Designing a minibinder against a 4-vinyl reductase 4VR domain

How can a small helical protein cover a surface where oily side chains lie beside charged ones? It has to bury the former without leaving the latter short of water or a polar partner. That is the problem for a 65-residue minibinder against a 4-vinyl reductase 4VR domain-containing protein from a Gemmatimonadaceae bacterium. Every structure and effect on binding here is a computer model's judgment of the interface, not a measurement.

Target: MRSDVDHSRNPHEAMIGLSTPTLHRLRAAANRALGDSAFTELREAGYAGGAPVFRAFLEWAASEGAESVGDLELGEFSDLIEKFFAAAGWGTLRLRPLADVLAVVEIDDCWEAKDSQRSEAPTCSITTGALTGFLEQIADYPMAALEYRCLSCGDERCEFVVGNPLAVQFAYEQIAAGKPIEAISAAKS

Starting binder: MPTEKFKEDFLRFLLRRMPDLSEEEFIELLEEAVSVYKDYDKEEIKEYKKRVLKIREEVKEEEEQ

This is the structural model for those sequences.
Amino acid sequence: MRSDVDHSRNPHEAMIGLSTPTLHRLRAAANRALGDSAFTELREAGYAGGAPVFRAFLEWAASEGAESVGDLELGEFSDLIEKFFAAAGWGTLRLRPLADVLAVVEIDDCWEAKDSQRSEAPTCSITTGALTGFLEQIADYPMAALEYRCLSCGDERCEFVVGNPLAVQFAYEQIAAGKPIEAISAAKS
Amino acid sequence: MPTEKFKEDFLRFLLRRMPDLSEEEFIELLEEAVSVYKDYDKEEIKEYKKRVLKIREEVKEEEEQ
């Protein structure tokens, strides 16, 4: 076999498979050790992994016939990431527009919140970071993500506002003040 | 649930991830951000922009120490 063994080159470099119980034990240990800082540190960990996840997505998308994901319409991009993240066991992830520089990521059965303890605040810190790092790869522009609905809080799914970091910050402040996400869009609020 | 301290801490986190933008580039990013909130009270938007710029300056000074 010459240098044509392609199966091991990209998935092995920065990607391994771990079961969700292992990840939950690591999250629990981080929460015990770091207290109020745990969310930020876990988000940073997720963020570091975003680029490798995006590279895996590109290879998978190419194998599905989509060679230029950066040129796709939002709906087409959303369909691809839904399939990719579902196959990865992350959950059923869909992306939808909210405003010019804001979108919503919805995740049904998100691994990070599914079967977790009930919480007063959204808990998907690793996913938040990973979405940020992932989306920055295609946007080639600073991004932020913030979870405003979470399965662990009793919501039907996990929902994240994503996009321009300063728009995300303001949207977060409005949501925290009680505005529904659908009322944040400037034209029809 | 979210406190004023928590909201400020998240804004500082975001601003620390964008240290290399020039003042002009940053203002463009901020104006783009607030453009989605055109139906909001003008004074509320003005106050948000002031807060962002203030904290950005604080973050820059912290990085220089």

Each step makes its swaps in the binder, working from the best design so far and being compared with it.

1. What happens with E32A/Y48V? Binder E32 hydrogen-bonds to target Y141 and N164, while Y48 lies against target Q169, F170 and E173 and bonds to the backbone of L166. The calculation strongly disfavors the pair, and it is dropped. The model cannot place this binder reliably, so its contacts are unknown. Both replacements are smaller and lack side-chain hydrogen bonds, and either could be responsible.

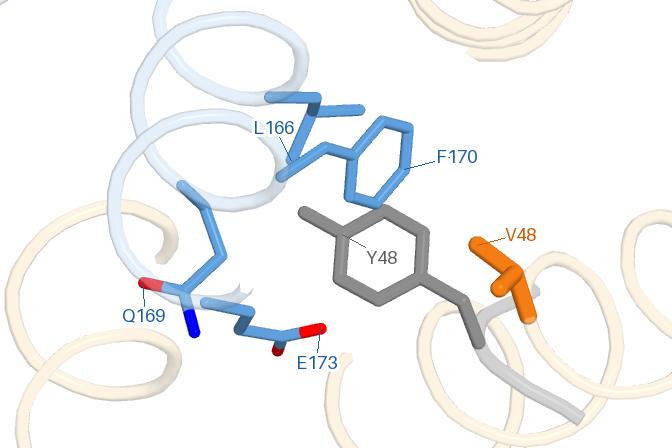
Y48V beside target L166, Q169, F170 and E173, with the old side chain gray, the new one orange and the target's residues blue. Throughout, dashed lines are the polar contacts of just the one model drawn; the text counts only contacts that most of the models share.

2. How does F10E/I45M fare? Binder F10 rests against target R43 and L146, and I45 against target F170. The result ranks higher and becomes the best design so far. E10 forms a salt bridge with R43, and M45 stays on F170. Giving the arginine an opposite charge may help, though the two swaps are not separated.

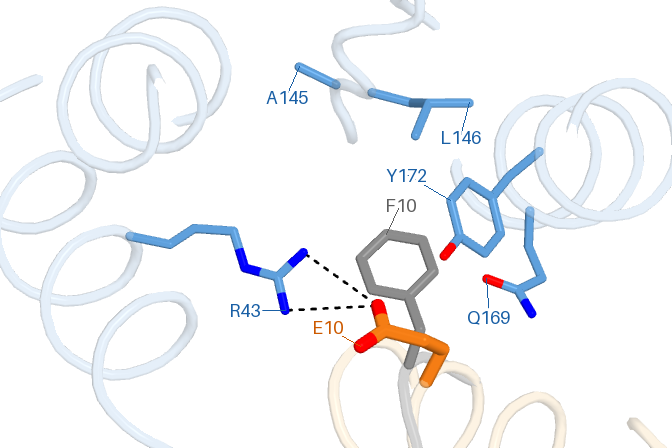
F10E near target R43, A145, L146, Q169 and Y172.

3. What comes of F13W/L29E/Y37F/E64A? Binder F13 meets target T40, R43 and E44, and L29 meets target N164, P165 and L166. Y37 sits among target A167, F170 and I184, bonding to the A167 backbone, while E64 has no lasting partner. This is a better predicted binder, and all four swaps are kept. W13 spreads across target R43, Y47 and T132, and E29 hydrogen-bonds to Y141. F37 gives up the hydrogen bond but adds L102 and A171 to its neighbors, and A64 stays clear. Broader nonpolar contact at 13 and 37 is a plausible contributor.

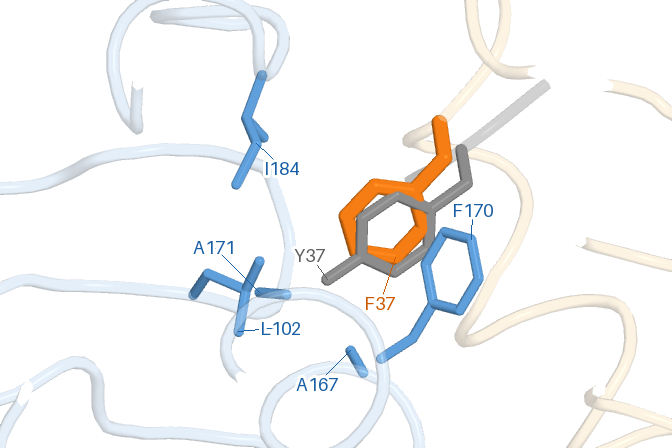
Y37F among target L102, A167, F170, A171 and I184.

4. What does R17M/M18W do? Binder R17 lies along target Y47, forms a salt bridge with E136 and bonds to the M143 backbone; M18 touches target L166. The pair is predicted to be highly deleterious and is discarded. M17 retains only Y47, while W18 covers P165 and L166. Losing the arginine's polar bonds is a likely cost, although the bulky tryptophan may share the blame.

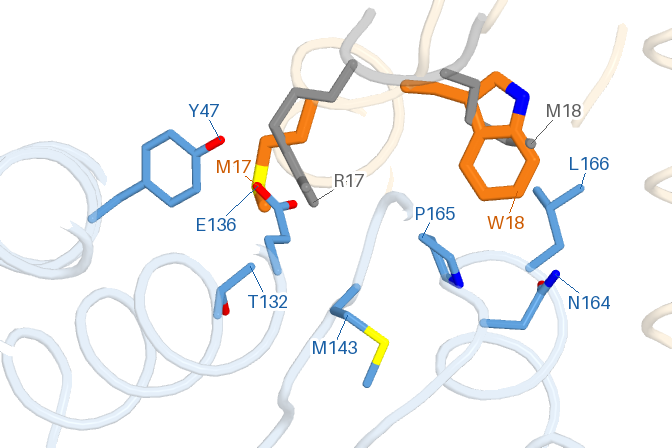
R17M/M18W with target Y47, E136, M143, P165 and L166.

5. Where does K7L/L21F lead? Binder K7 leans on target E173 and bonds through its backbone to Q169; L21 makes no consistent contact. The calculation favors the swaps, so both carry forward. L7 preserves those contacts and adds target Y172, while F21 only grazes Y141. Leucine may suit the tyrosine's ring better than lysine does, and binder M1 and F6 also pick up target A176 and L146, respectively.

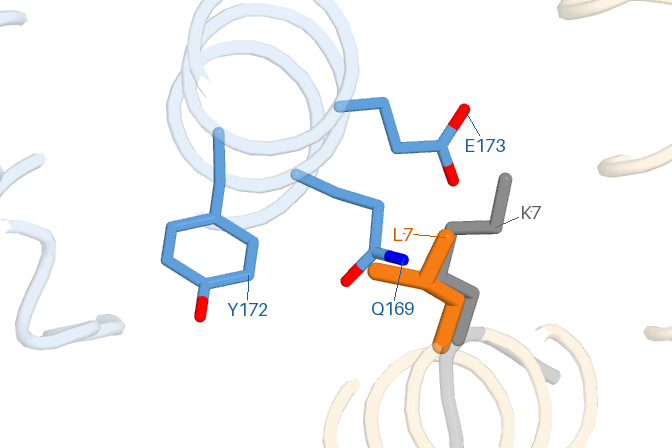
K7L beside target Q169, Y172 and E173.

6. What is the effect of K38R/Y48F? Binder K38 brushes target S189, and Y48 still bonds to the backbone of target L166. The pair is predicted to be neutral and is not adopted. R38 bonds to the backbone of target A187. F48 loses the hydrogen bond but stays against Q169, F170 and E173. The ring therefore seems to matter more than its hydroxyl, unless R38 masks a loss.

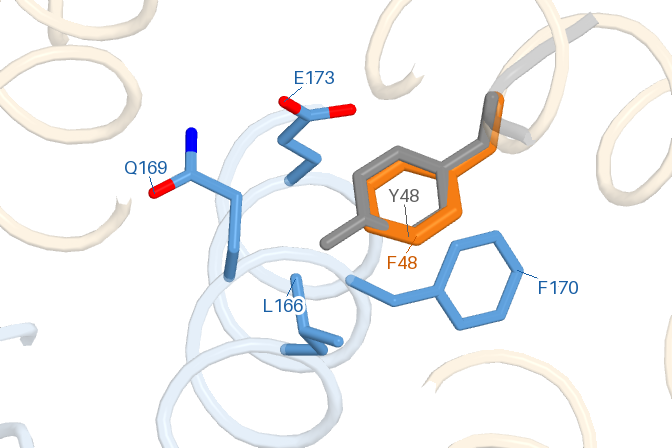
Y48F with target L166, Q169, F170 and E173.

7. How does the binder respond to L7Y/F26Y? Its L7 sits against target Y172 and E173, and F26 against target L166. The variant ranks much lower and is set aside. Y7 keeps the leucine's partners, but binder M1 and F6 lose the contacts gained in step 5, and Y26 scarcely reaches L166. Extra bulk at 7 may displace the binder's N-terminal end, or a hydroxyl at 26 may sit poorly in oily surroundings.

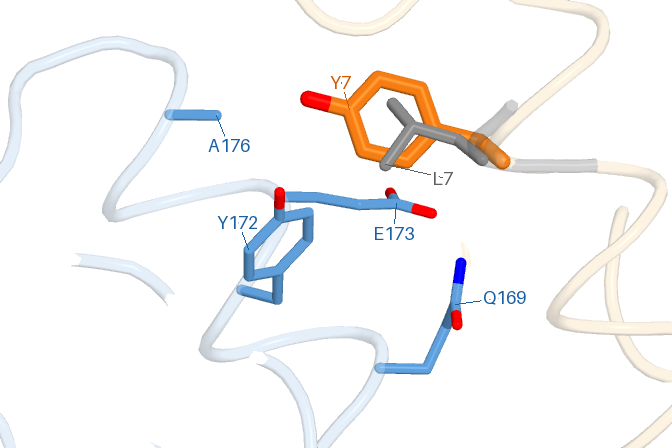
L7Y near target Q169, Y172, E173 and A176.

8. What follows from F6V/E10D/L11W/E29L? Binder F6 contacts target F39, L146 and Y172, and E10 contacts target R43 and L146. L11 meets target Q169, and E29 bonds to target Y141. This is a far poorer predicted binder, and none of it is kept. V6 falls out of contact, D10 holds only the salt bridge, and L29 trades Y141 for L166. W11 gains L166 and a hydrogen bond to E173. Withdrawing from the nonpolar patch around L146 could explain the decline, but no swap is isolated.

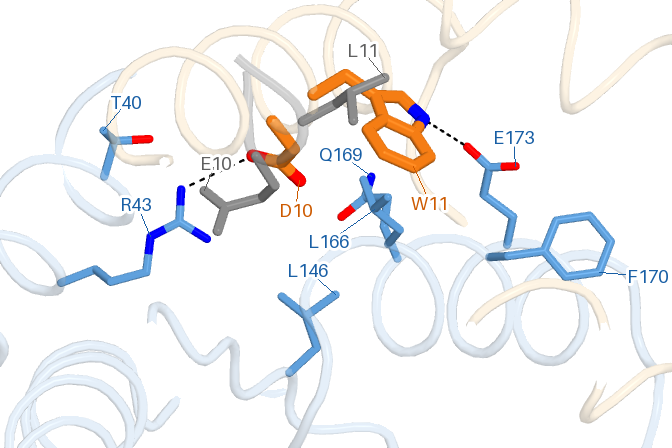
E10D/L11W with target R43, L146, L166, Q169 and E173.

9. What about M1G/R51F? Binder M1 touches target A176, and R51 forms a salt bridge with target E173. The calculation disfavors the pair, so the best design so far stands. Neither new residue holds on to the target. Glycine has no side chain to offer and phenylalanine cannot pair with a charge, so either loss may count.

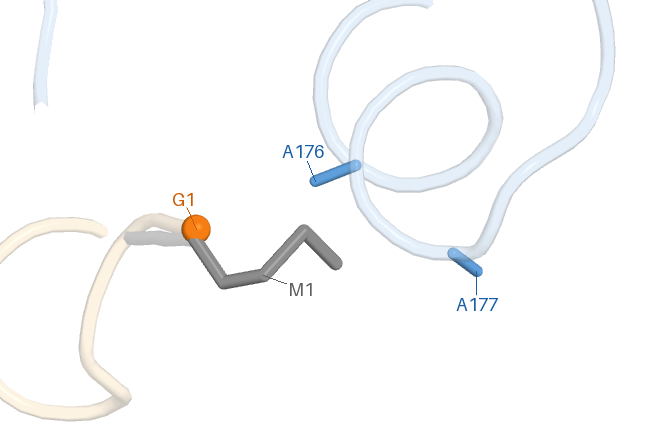
M1G near target A176 and A177.

10. How does L30Q/V52I turn out? Binder L30 rests on target L166, which V52 just skims. The design ranks far lower and is abandoned. Q30 and I52 make much the same contacts, so these do not explain the fall. Possibly a polar amide is costly beside L166, or the swaps disturb the binder's own core.

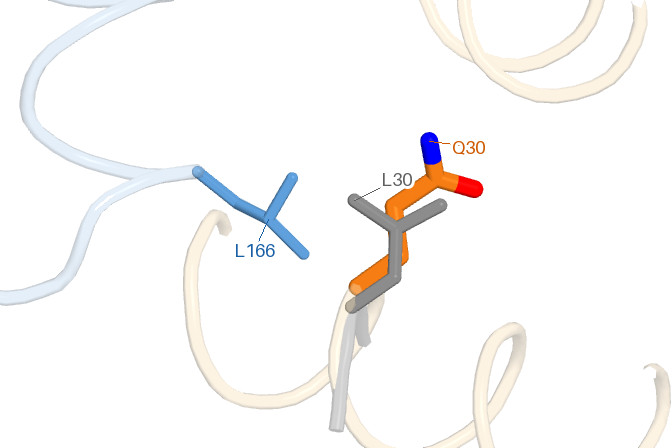
L30Q beside target L166.

11. What does P19F/F37W bring? Binder P19 touches target P142, and F37 sits among target L102, A167, F170, A171 and I184. The swaps are predicted to be strongly deleterious and go no further. F19 finds no stable partner, while W37 leaves L102 and A167 and reaches toward Q174 and K179. Neighboring binder residues V36 and Y40 also lose contacts, suggesting that tryptophan is too large for this spot.

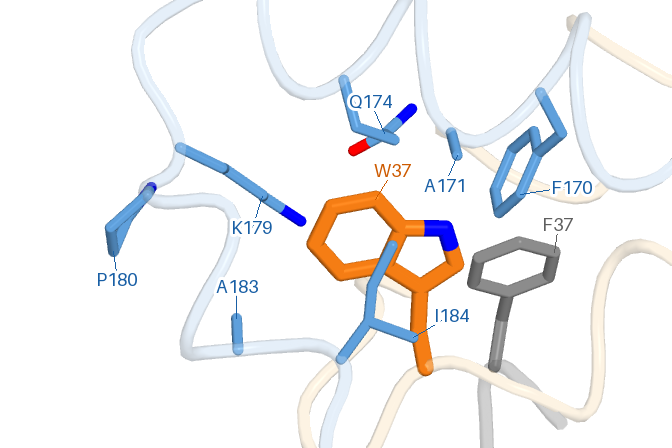
F37W among target F170, A171, Q174, K179 and I184.

12. What happens with E10H/L14N? Binder E10 pairs with target R43 and touches L146, while L14 lies against target P165 and Q169. The pair is predicted to be beneficial, giving a new best design so far. H10 stays on L146 and exchanges the salt bridge for hydrogen bonds to Q169 and the A145 backbone; N14 keeps P165. The salt bridge thus appears dispensable. Histidine may fit because it combines a ring with polar atoms, though N14 could contribute too.

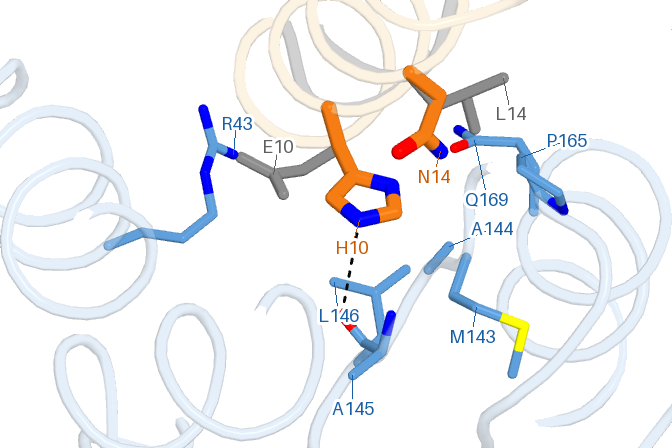
E10H/L14N with target R43, A145, L146, P165 and Q169.

13. How does V36L/M45L compare? Binder V36 touches target A99 and shares a backbone hydrogen bond with A186; M45 rests on target F170. The ranking is about level, and the swaps are left out. L36 reaches target L102 but loses the backbone bond, and binder F37 loses L102. L45 remains on F170. The contacts seem to be redistributed with little net gain.

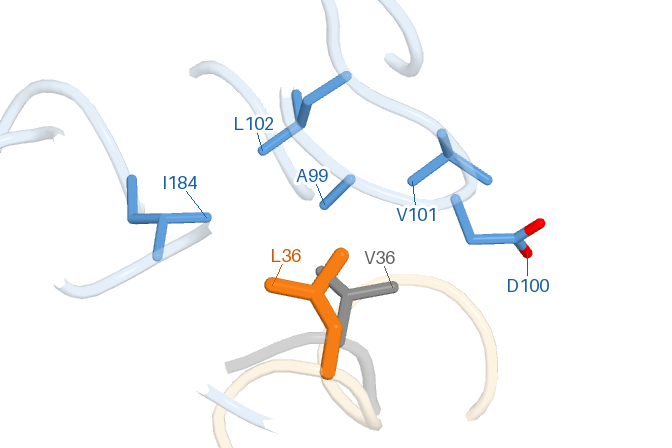
V36L near target A99, V101, L102 and I184.

14. What results from F26Y/Y48L? Binder F26 lies on target L166, and Y48 spans target Q169, F170 and E173 while bonding to the L166 backbone. The calculation heavily disfavors the pair, which is not retained. Y26 again hardly meets L166, and L48 keeps only F170. Together with steps 1 and 6, this suggests that position 48 needs an aromatic ring. However, F26Y also appears in step 7 and could itself account for the drop.

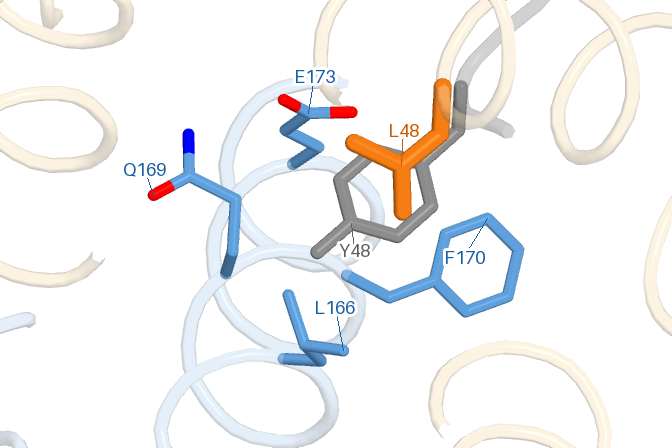
Y48L beside target L166, Q169, F170 and E173.

15. What does P19S/M45K change? Binder P19 touches target Y141 and P142, and M45 touches target F170. The predicted effect is essentially neutral, so the best design so far stays. S19 makes no regular contact, while K45 still lies against F170, probably through its hydrocarbon stem. Both positions look tolerant, which makes F37W the likelier cause of the decline in step 11.

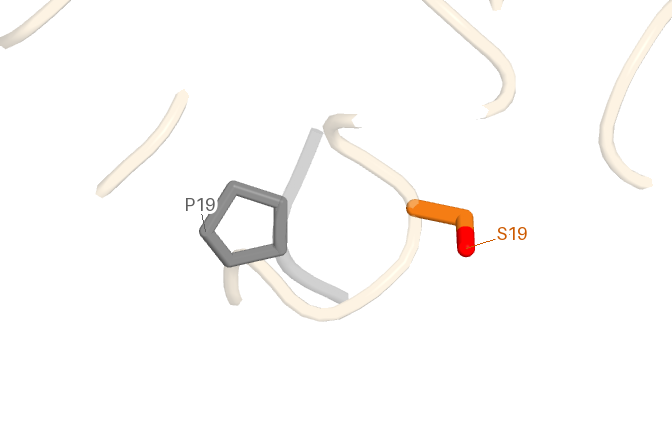
P19S, with the old binder laid onto the new pose and no target residue near enough to draw.

The best design overall comes from step 12 and carries K7L/F10H/F13W/L14N/L21F/L29E/Y37F/I45M/E64A. It is a far better predicted binder than the start, and its interface is modelled with confidence.

Final binder: MPTEKFLEDHLRWNLRRMPDFSEEEFIEELEEAVSVFKDYDKEEMKEYKKRVLKIREEVKEEEAQ

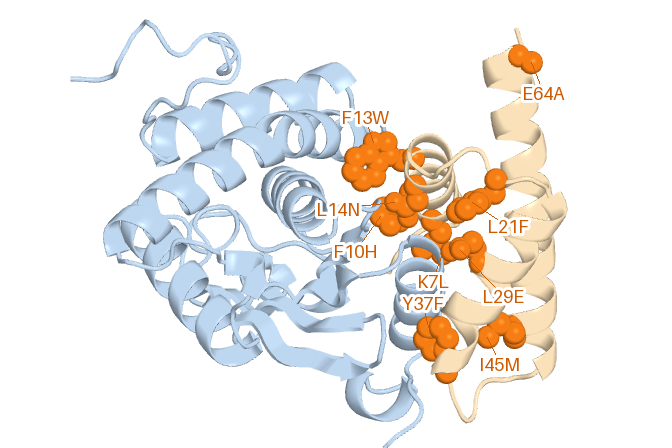
The whole final complex, with the target pale blue, the binder pale orange and side chains that differ from the start as orange spheres.

So what does this target want? Because the swaps come in groups, each preference is an inference. The predictions favor nonpolar cover for the target helix bearing L166 and F170. Binder F26 and L30 meet L166, phenylalanine at 37 sits between target L102, F170 and I184, and tyrosine or phenylalanine at 48 lies along Q169, F170 and E173. On the binder's first helix, they favor F6 against target F39, L146 and Y172, leucine at 7 against Y172, and tryptophan at 13 across R43, Y47 and T132.

Among polar contacts, the predictions favor binder R17 and R51 facing target E136 and E173, E29 bonding to target Y141, and histidine at 10 bonding to target A145 and Q169, accompanied by asparagine at 14. Binder positions 19, 36, 38 and 45 appear to allow some variety. The swaps to avoid are those found in the poorer predicted binders: shrinking 6 or 48, removing either arginine, adding polarity at 26 or 30, and putting a larger ring at 7 or 37.